# Mutating a nanobody against a Drexlerviridae tail fiber protein

The target is a tail fiber protein from Drexlerviridae.

Target sequence: MRKLTRDEERFKSCLKKSKSKTIHLSTNGSQLFWYFKDVDQTGWHPETITDLIRDDLIQIRLMVGGGAGVAYYQGITWSK

Starting nanobody, numbered sequentially along the chain: EVQLVESGGGLVQAGGSLRLSCVASGITFNNDFFAWYRQPPGNERDWVATIFSDFTLYADSVKGRFTVSRDNAKNTLYLQMNSLEPEDTATYYCWDLLRDIWGQGTLVTVSS

The predicted pose of the binder on its target:
């Protein structure tokens, strides 16, 4: 298992706190980010989440998008 | 094996329009998030637009001028760029977020 970056450690901690295990896609107008609606923390750049998936550090059960403008990754688990 | 290939870039006058294409091969164009990013000369890669199913998001700098869409039958993602400005000059990339696959890019140059 590779060493986690600071942002990846923060994601791991927030995932542990999250009841929903779900991150939502949003924007501040200039950047795209993922965030937990049920954890009051700054979100993550898409590359951070993509790197975790690519390196098999997290698994995503379901990807949801469309209808009413909703987009999220659901059922996130940390691989161990 | 899995590739994204952008095309449609070129030289255009300010106020003009271009349509970029991103063709996916080696996969069925389906339930992934796709994004357009751009890299202006000498700068970092900036987010432009994102699409998943009928969900879309746009950076404020392109909102109202750019439209992202897709044609699943052709495995193709599109970026329609209208009212182009010199600040839109960049190499444009498409990205499959889940598979972490980037295209090689297509250059758009907008002259004054």
């Amino acid at each position: 298992m590779r060493k986690l970056t600071r942002d990846e450690e923060r994601f791991k901690s927030c995932l542990k706190k999250s009841k929903s295990k779900t991150i939502h896609l949003s924007t501040n107008g200039s950047q795209l980010f993922w965030y937990f609606k049920d954890v009051d923390q700054t979100g993550w750049h898409p590359e951070t989440i993509t790197d975790l998936i690519r390196d098999d550090l997290i698994q995503i059960r379901l990807m949801v998008g469309g209808g009413a403008g909703v987009a999220y990754y659901q059922g996130i688990t940390w691989s161990k | 094996e899995v590739q994204l290939v952008e095309s449609g870039g070129g030289l255009v006058q300010a106020g003009g329009s271009l349509r970029l294409s991103c063709v996916a091969s080696g996969i069925t164009f389906n339930n992934d998030f796709f994004a357009w990013y751009r890299q202006p000369p000498g700068n970092e890669r900036d987010w432009v637009a994102t699409i998943f199913s009928d969900f879309t998001l746009y950076a404020d700098s392109v909102k109202g001028r750019f439209t992202v869409s897709r044609d699943n039958a052709k495995n193709t993602l599109y970026l329609q760029m209208n009212s182009l400005e010199p600040e839109d000059t960049a190499t444009y990339y498409c990205w499959d977020l889940l598979r972490d696959i980037w295209g090689q890019g297509t250059l758009v140059t907008v002259s004054s």

All structures and binding effects described here are computed, not measured.

## Trial 1: Leu57Tyr

If the starting binder takes on Leu57Tyr in CDR2, its engagement with the target is predicted to be severely impaired. Leu57 rests against target Ser26 and Thr27, whereas the variant cannot be placed reliably on the target. The larger ring may not fit beside this strand.

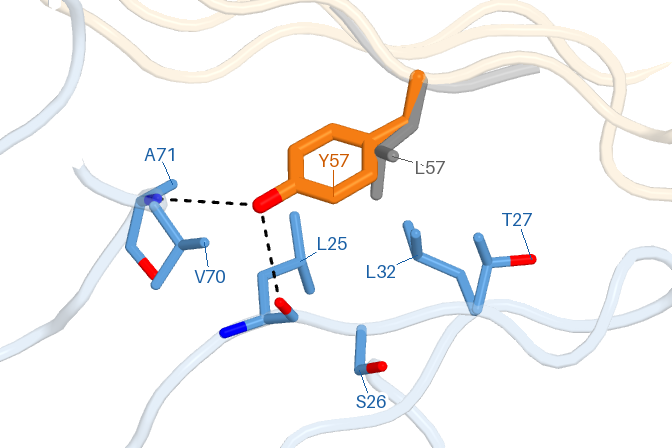
Leu57Tyr near target Leu25, Ser26 and Thr27, with the old side chain gray, the new one orange and target residues blue. Throughout, dashed lines are the polar contacts of just the one model drawn; some don't hold up in repeat predictions, and the text doesn't count them.

## Trial 2: Asp100Asn

In the Asp100Asn variant, predicted recognition of the target is poorer than in the working design, still the starting sequence. Asp100 in CDR3 forms a salt bridge with target Arg54, although it also lies near the like-charged Asp51. Asparagine keeps the contact with target Thr50 and hydrogen-bonds to Asp51, but gives up Arg54, while binder Phe55 loses target Leu25. The new bond apparently does not make up for these losses.

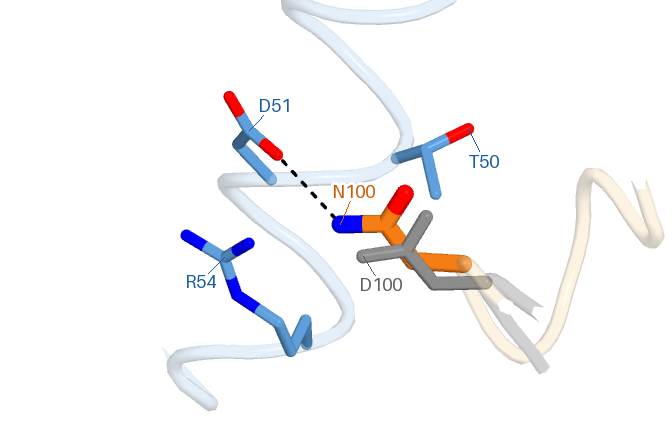
Asp100Asn with target Thr50, Asp51 and Arg54.

## Trial 3: Phe34Met

Phe34Met, when placed in the working design, shifts predicted binding unfavorably. Neither side chain at this CDR1 position has a lasting target contact. Binder Phe52 gains target Ala71 and binder Asp100 stops packing on Arg54, but these changes do not clearly explain the result.

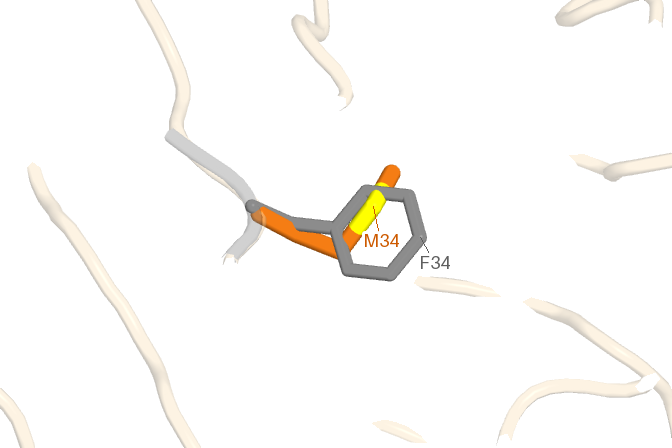
Phe34Met, with no target residue near enough to be drawn.

## Trial 4: Phe33Leu, Asp54Gly and Leu97Phe

If the binder takes on Phe33Leu, Asp54Gly and Leu97Phe, its engagement is predicted to be enhanced. This variant becomes the working design.

In CDR3, Leu97 offers a backbone hydrogen bond to target Thr50. Phe97 instead packs against target Pro46, Ile49 and Thr50 on the helix and Trp34 and Tyr73 on the strands, a largely nonpolar pocket suited to an aromatic ring. In CDR1, Leu33 keeps the contacts of Phe33 with target Leu25 and Trp34, and trades packing on Ala71 and Tyr73 for a backbone hydrogen bond to Tyr73. In CDR2, Gly54 gives up the aspartate's contacts with target Gly66 and Gly67, while binder Phe52 gains Ala71 and Tyr72. Filling the pocket plausibly helps, but this trial cannot separate the mutations' contributions.

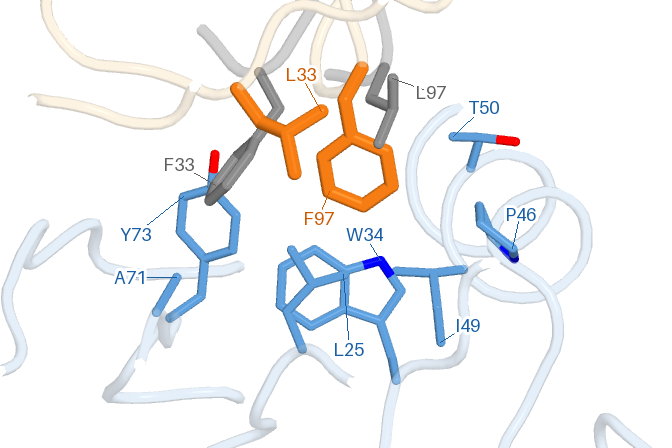
Phe33Leu and Leu97Phe with target Leu25, Trp34, Pro46, Ile49, Thr50, Ala71 and Tyr73.

## Trial 5: Asp32Glu

In the Asp32Glu variant, predicted recognition is about equal to that of the working design, which keeps Asp32. This CDR1 aspartate only grazes target Tyr73, and the longer glutamate lies against target Met63. The charge is retained, and the new contact seems to add little.

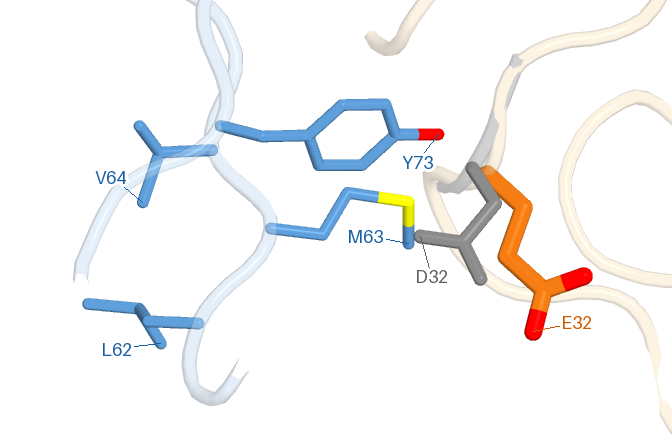
Asp32Glu with target Leu62, Met63, Val64 and Tyr73.

## Trial 6: Asn31Met

Placing Asn31Met in the working design shifts modelled binding unfavorably. Neither residue at this CDR1 position holds a target contact, so the effect is probably indirect. Binder Phe52 loses target Tyr72 and Tyr73, and binder Trp47 loses Ser30, which may outweigh the new contacts of binder Phe97 with Leu32 and Thr50.

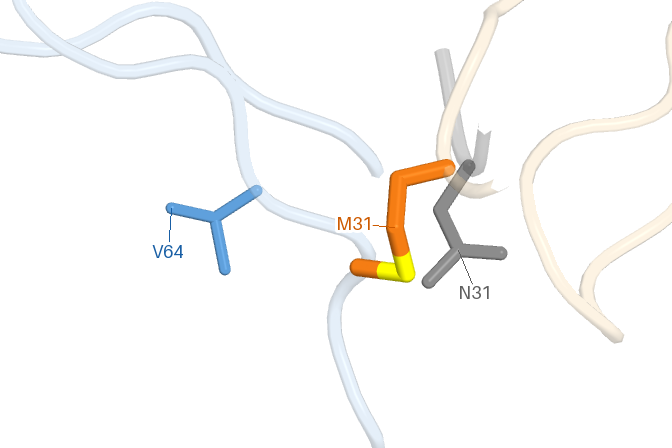
Asn31Met with target Val64.

## Trial 7: Thr50Val, Leu98Ile and Asp100Asn

With Thr50Val, Leu98Ile and Asp100Asn, the binder's engagement is expected to be greatly impaired. Beforehand, binder Thr50 in CDR2 brushes target Leu25 and Leu32, Leu98 in CDR3 lies on target Tyr73, and Asp100 pairs with target Arg54. The variant has no dependable bound arrangement. Asp100Asn is unfavorable alone in trial 2, but its share here is unknown.

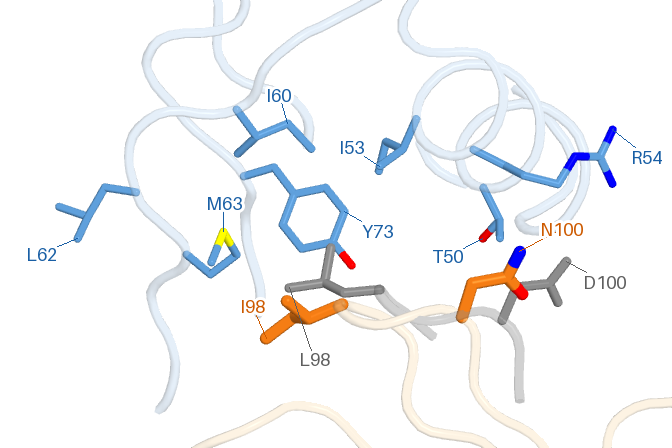
Leu98Ile and Asp100Asn near target Thr50, Ile53, Arg54, Met63 and Tyr73.

## Trial 8: Phe55Gln

In the Phe55Gln variant, predicted recognition improves over the working design, and the mutation is carried forward. Phe55 in CDR2 covers target loop residues Gly69, Val70 and Ala71, while glutamine touches only Gly69. Binder Asp32 gains a hydrogen bond to target Tyr73, and binder Leu57 loses Thr27. A flexible polar side chain may suit this glycine-rich loop better than a bulky ring, despite covering less of it.

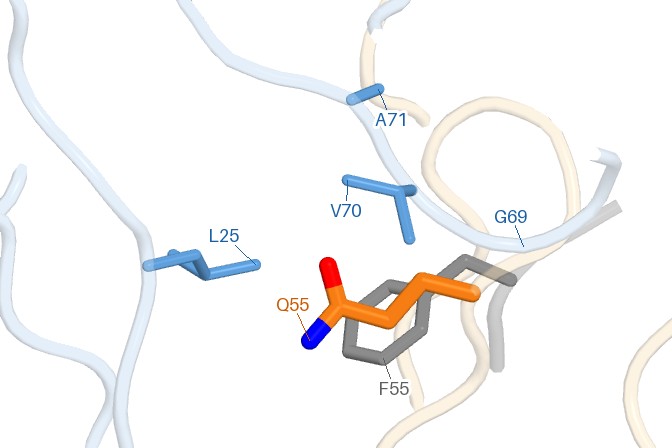
Phe55Gln with target Leu25, Gly69, Val70 and Ala71.

## Trial 9: Phe97Tyr

Phe97Tyr, introduced into the working design, moves predicted binding in an unfavorable direction. Tyrosine keeps most of the pocket contacts and hydrogen-bonds to target Trp34 and the Pro46 backbone, but no longer packs on Ile49. Binder Leu33 also loses its bond to target Tyr73, and binder Asp100 leaves Thr50. Accommodating the hydroxyl probably costs more than its hydrogen bonds return.

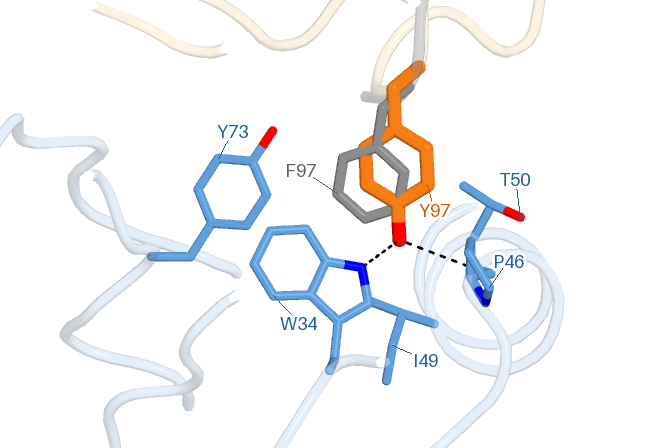
Phe97Tyr with target Trp34, Pro46, Ile49, Thr50 and Tyr73.

## Trial 10: Asp32Met

If the binder takes on Asp32Met, its engagement is predicted to be impaired. Asp32 now hydrogen-bonds to target Tyr73, whereas methionine merely brushes Met63. New packing of binder Gln55 on target Val70 and binder Leu98 on Met63 does not appear to compensate. Together with the tolerated glutamate, this suggests a preference for an acidic side chain.

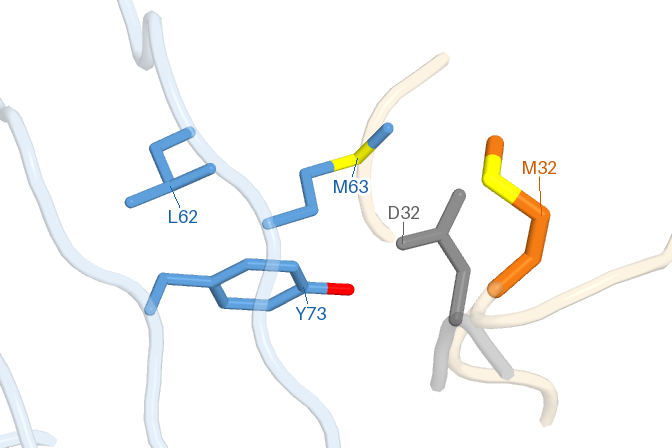
Asp32Met with target Leu62, Met63 and Tyr73.

## Trial 11: Asn31Ile, Asp32Arg and Phe52Leu

In the variant combining Asn31Ile, Asp32Arg and Phe52Leu, predicted recognition is far poorer than in the working design. Ile31 gains a contact with target Met63, but Arg32 only skims Tyr73, without the aspartate's hydrogen bond. In CDR2, Phe52 lies against target Trp34, Ala71, Tyr72 and Tyr73, of which leucine keeps only Ala71. Lost aromatic packing and the charge reversal could both contribute.

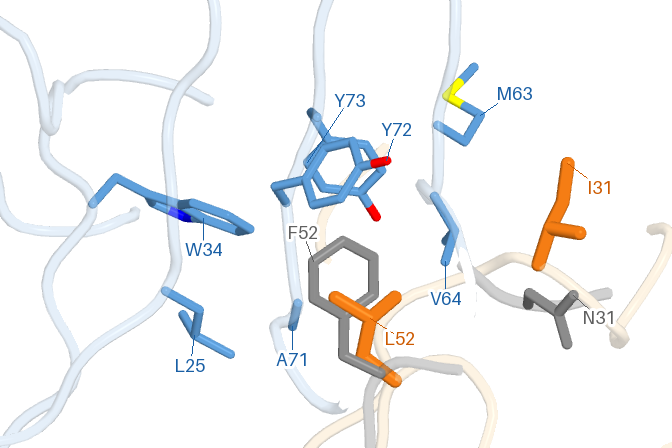
Phe52Leu and Asn31Ile near target Trp34, Met63, Ala71, Tyr72 and Tyr73.

## Trial 12: Ser53Gly

Ser53Gly, when placed in the working design, shifts predicted binding favorably and is retained. Ser53 in CDR2 grazes target Ala71, while glycine also comes lightly against Gly66, Gly67 and Gly69. Neighboring binder Gly54 gains a backbone-to-backbone hydrogen bond with target Gly67, and binder Asp32 packs on Tyr73. Removing the side chain probably lets the two loops approach closely enough to pair their backbones.

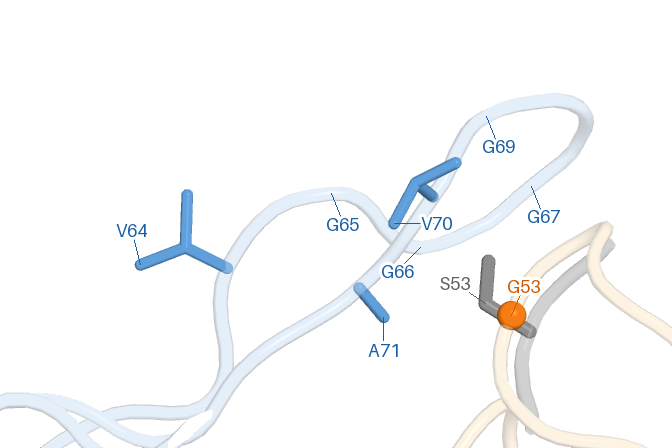
Ser53Gly with target Gly66, Gly67, Gly69 and Ala71.

## Trial 13: Leu57Tyr

If the current working design takes on Leu57Tyr, its engagement is expected to be severely impaired. Leu57 now packs on target Leu25, and tyrosine leaves the binder without a reliable placement, as in trial 1. The same result in both backgrounds suggests that this site accommodates leucine but not a large polar ring.

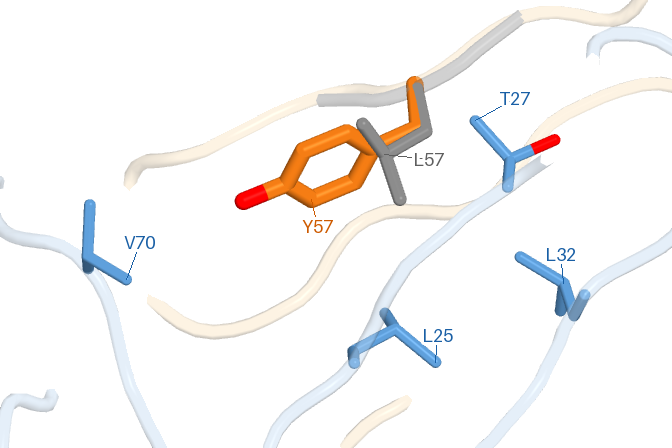
Leu57Tyr laid onto the earlier design's pose, with target Leu25, Thr27, Leu32 and Val70.

## Trial 14: Trp95Ile

In the Trp95Ile variant, modelled recognition falls far below that of the working design. Trp95 in CDR3 lies on Pro46 and Thr50 of the target helix, where isoleucine keeps no stable contact. Binder Leu33 also loses target Leu25 and Tyr73, and binder Gly54 loses its bond to Gly67. The broad indole ring may therefore brace the whole interface.

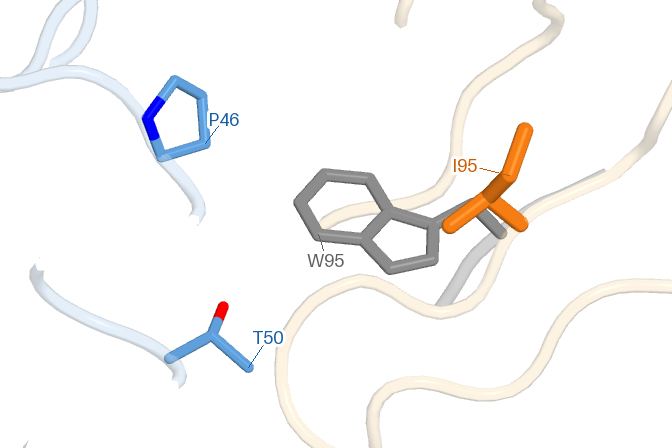
Trp95Ile with target Pro46 and Thr50.

## Trial 15: Leu33Ile, Ala59Leu and Asp100Glu

Leu33Ile, Ala59Leu and Asp100Glu, placed together in the working design, shift predicted binding very unfavorably. Beforehand, Leu33 contacts target Leu25, Trp34 and Tyr73, Ala59 in CDR2 grazes target Gly29, and Asp100 rests on target Thr50. No convincing complex emerges for the variant. Altered branching or added bulk could disturb the fit, but no single mutation can be blamed.

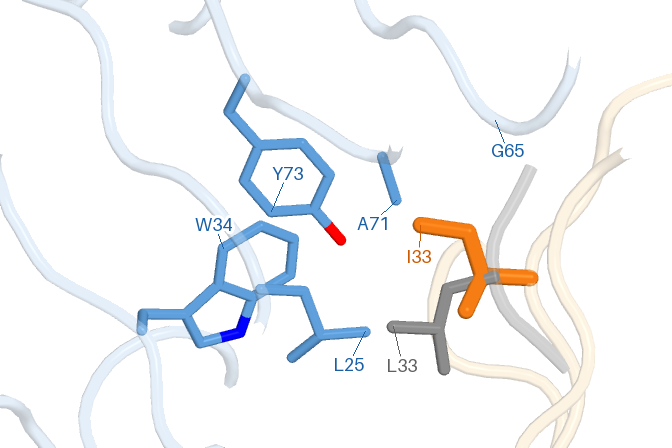
Leu33Ile near target Leu25, Trp34, Ala71 and Tyr73.

## Trial 16: Phe52Gln

With Phe52Gln, the binder's engagement is predicted to be greatly impaired. Phe52 now spans target Leu25, Trp34, Met63, Ala71, Tyr72 and Tyr73. Glutamine retains only Ala71, as leucine does in trial 11. Binder Asp32 also loses target Tyr73, and binder Leu33 loses Leu25. This broad, largely nonpolar surface appears to need an aromatic ring.

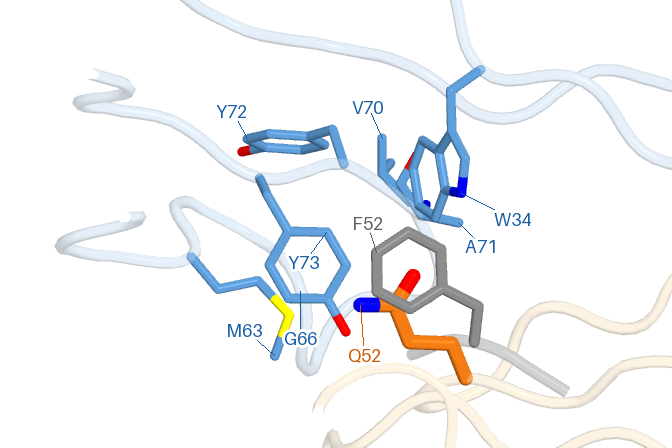
Phe52Gln near target Trp34, Met63, Ala71, Tyr72 and Tyr73.

## Trial 17: Phe97Met

In the Phe97Met variant, predicted recognition is much poorer than in the working design. Methionine touches target Leu32 and Pro46 and makes a backbone hydrogen bond to Thr50, but lacks the ring's contacts with Trp34, Ile49 and Tyr73. Binder Asp32 and Leu33 both lose their bonds to target Tyr73. Hydrophobicity alone seems insufficient for this pocket.

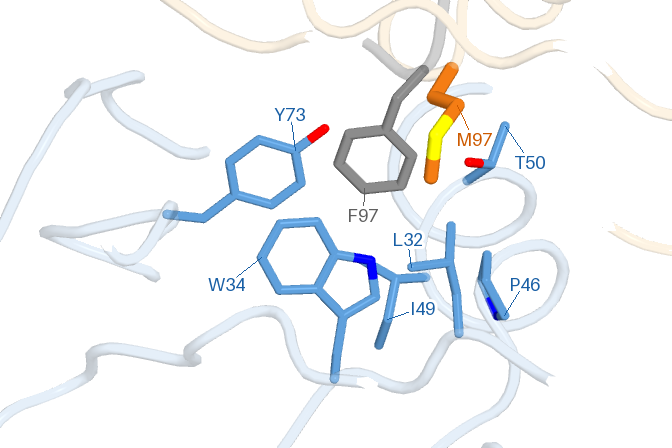
Phe97Met with target Leu32, Trp34, Pro46, Ile49, Thr50 and Tyr73.

## Trial 18: Phe97Thr

Placing Phe97Thr in the working design causes a large unfavorable shift in predicted binding. The pocket packing gives way to just a backbone hydrogen bond to target Thr50, and binder Asp32 and Leu33 again lose Tyr73. Binder Trp95 gains target Glu47 and binder Asp100 gains Arg54, but these contacts apparently cannot offset a side chain too small for the pocket.

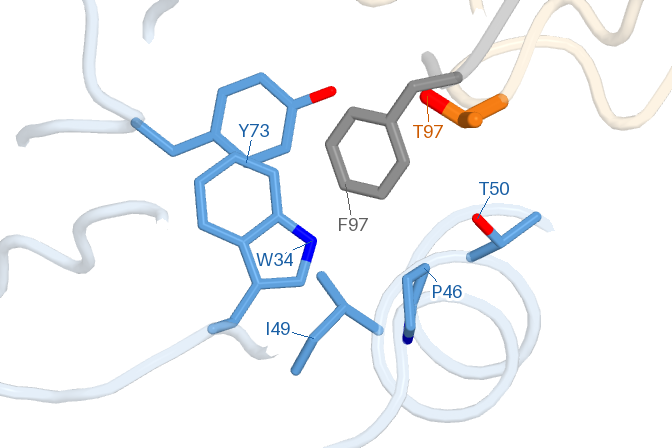
Phe97Thr with target Trp34, Pro46, Ile49, Thr50 and Tyr73.

## Trial 19: Phe97Pro

If the binder takes on Phe97Pro, its engagement is expected to be severely impaired. Proline likewise replaces the pocket packing with a backbone hydrogen bond to target Thr50. Binder Leu33 loses target Leu25 and Tyr73, and binder Asp32 stops packing on Tyr73. Across these substitutions, phenylalanine seems both to fill the pocket and to help hold CDR1 against the target.

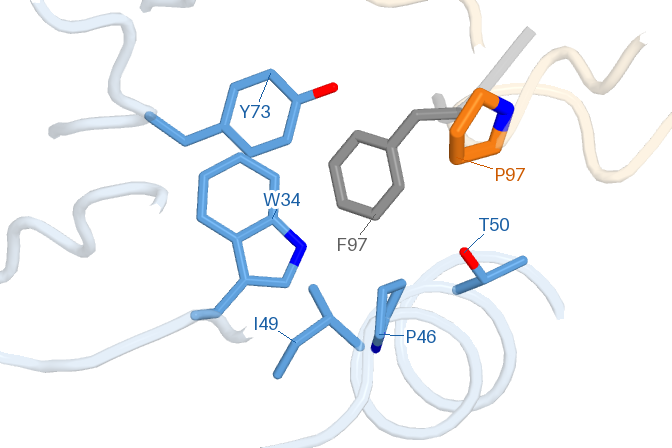
Phe97Pro with target Trp34, Pro46, Ile49, Thr50 and Tyr73.

## The final design

The best design is that of trial 12, carrying Phe33Leu, Ser53Gly, Asp54Gly, Phe55Gln and Leu97Phe. It is predicted to bind far better than the starting nanobody, and its interface is modelled with confidence.

Final sequence: EVQLVESGGGLVQAGGSLRLSCVASGITFNNDLFAWYRQPPGNERDWVATIFGGQTLYADSVKGRFTVSRDNAKNTLYLQMNSLEPEDTATYYCWDFLRDIWGQGTLVTVSS

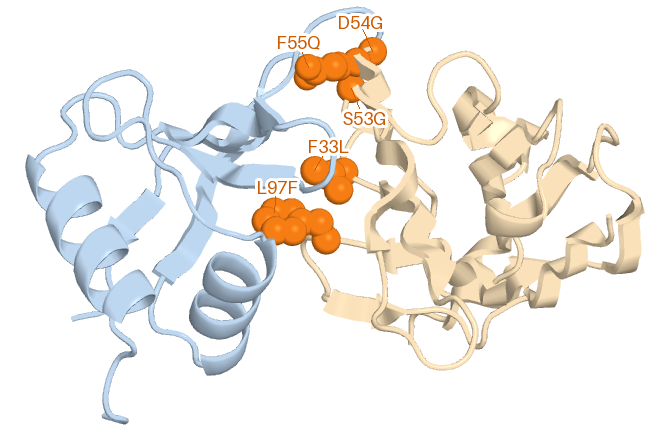
The final complex, with the target pale blue, the binder pale orange and side chains that differ from the start as orange spheres.

## What the predictions favor for this target

The predictions favor aromatic side chains at the core of the interface. Binder Phe97 fills the pocket between the target helix and Trp34 and Tyr73, Phe52 covers the surface from target Leu25 and Trp34 to Tyr72 and Tyr73, and Trp95 rests on target Pro46 and Thr50.

Around this core, they favor leucine at binder positions 33 and 57 against target Leu25, and an acidic residue at 32, where aspartate bonds to target Tyr73. Facing the target's glycine-rich loop, less bulk is preferred: glycine at binder 53 and glutamine at 55, alongside Gly54, whose backbone bonds to target Gly67 and Gly69. Binder Trp47 and Asp60 contact the target around Thr27 to Leu32 but are untested. Aspartate is preferred to asparagine at binder 100, although the final model lacks its salt bridge.

The predictions argue against removing the core rings, adding a hydroxyl to Phe97, placing tyrosine at 57, or introducing methionine at 31, 32 or 34. Extra hydrogen bonds are not expected to help when they come at the expense of close nonpolar packing.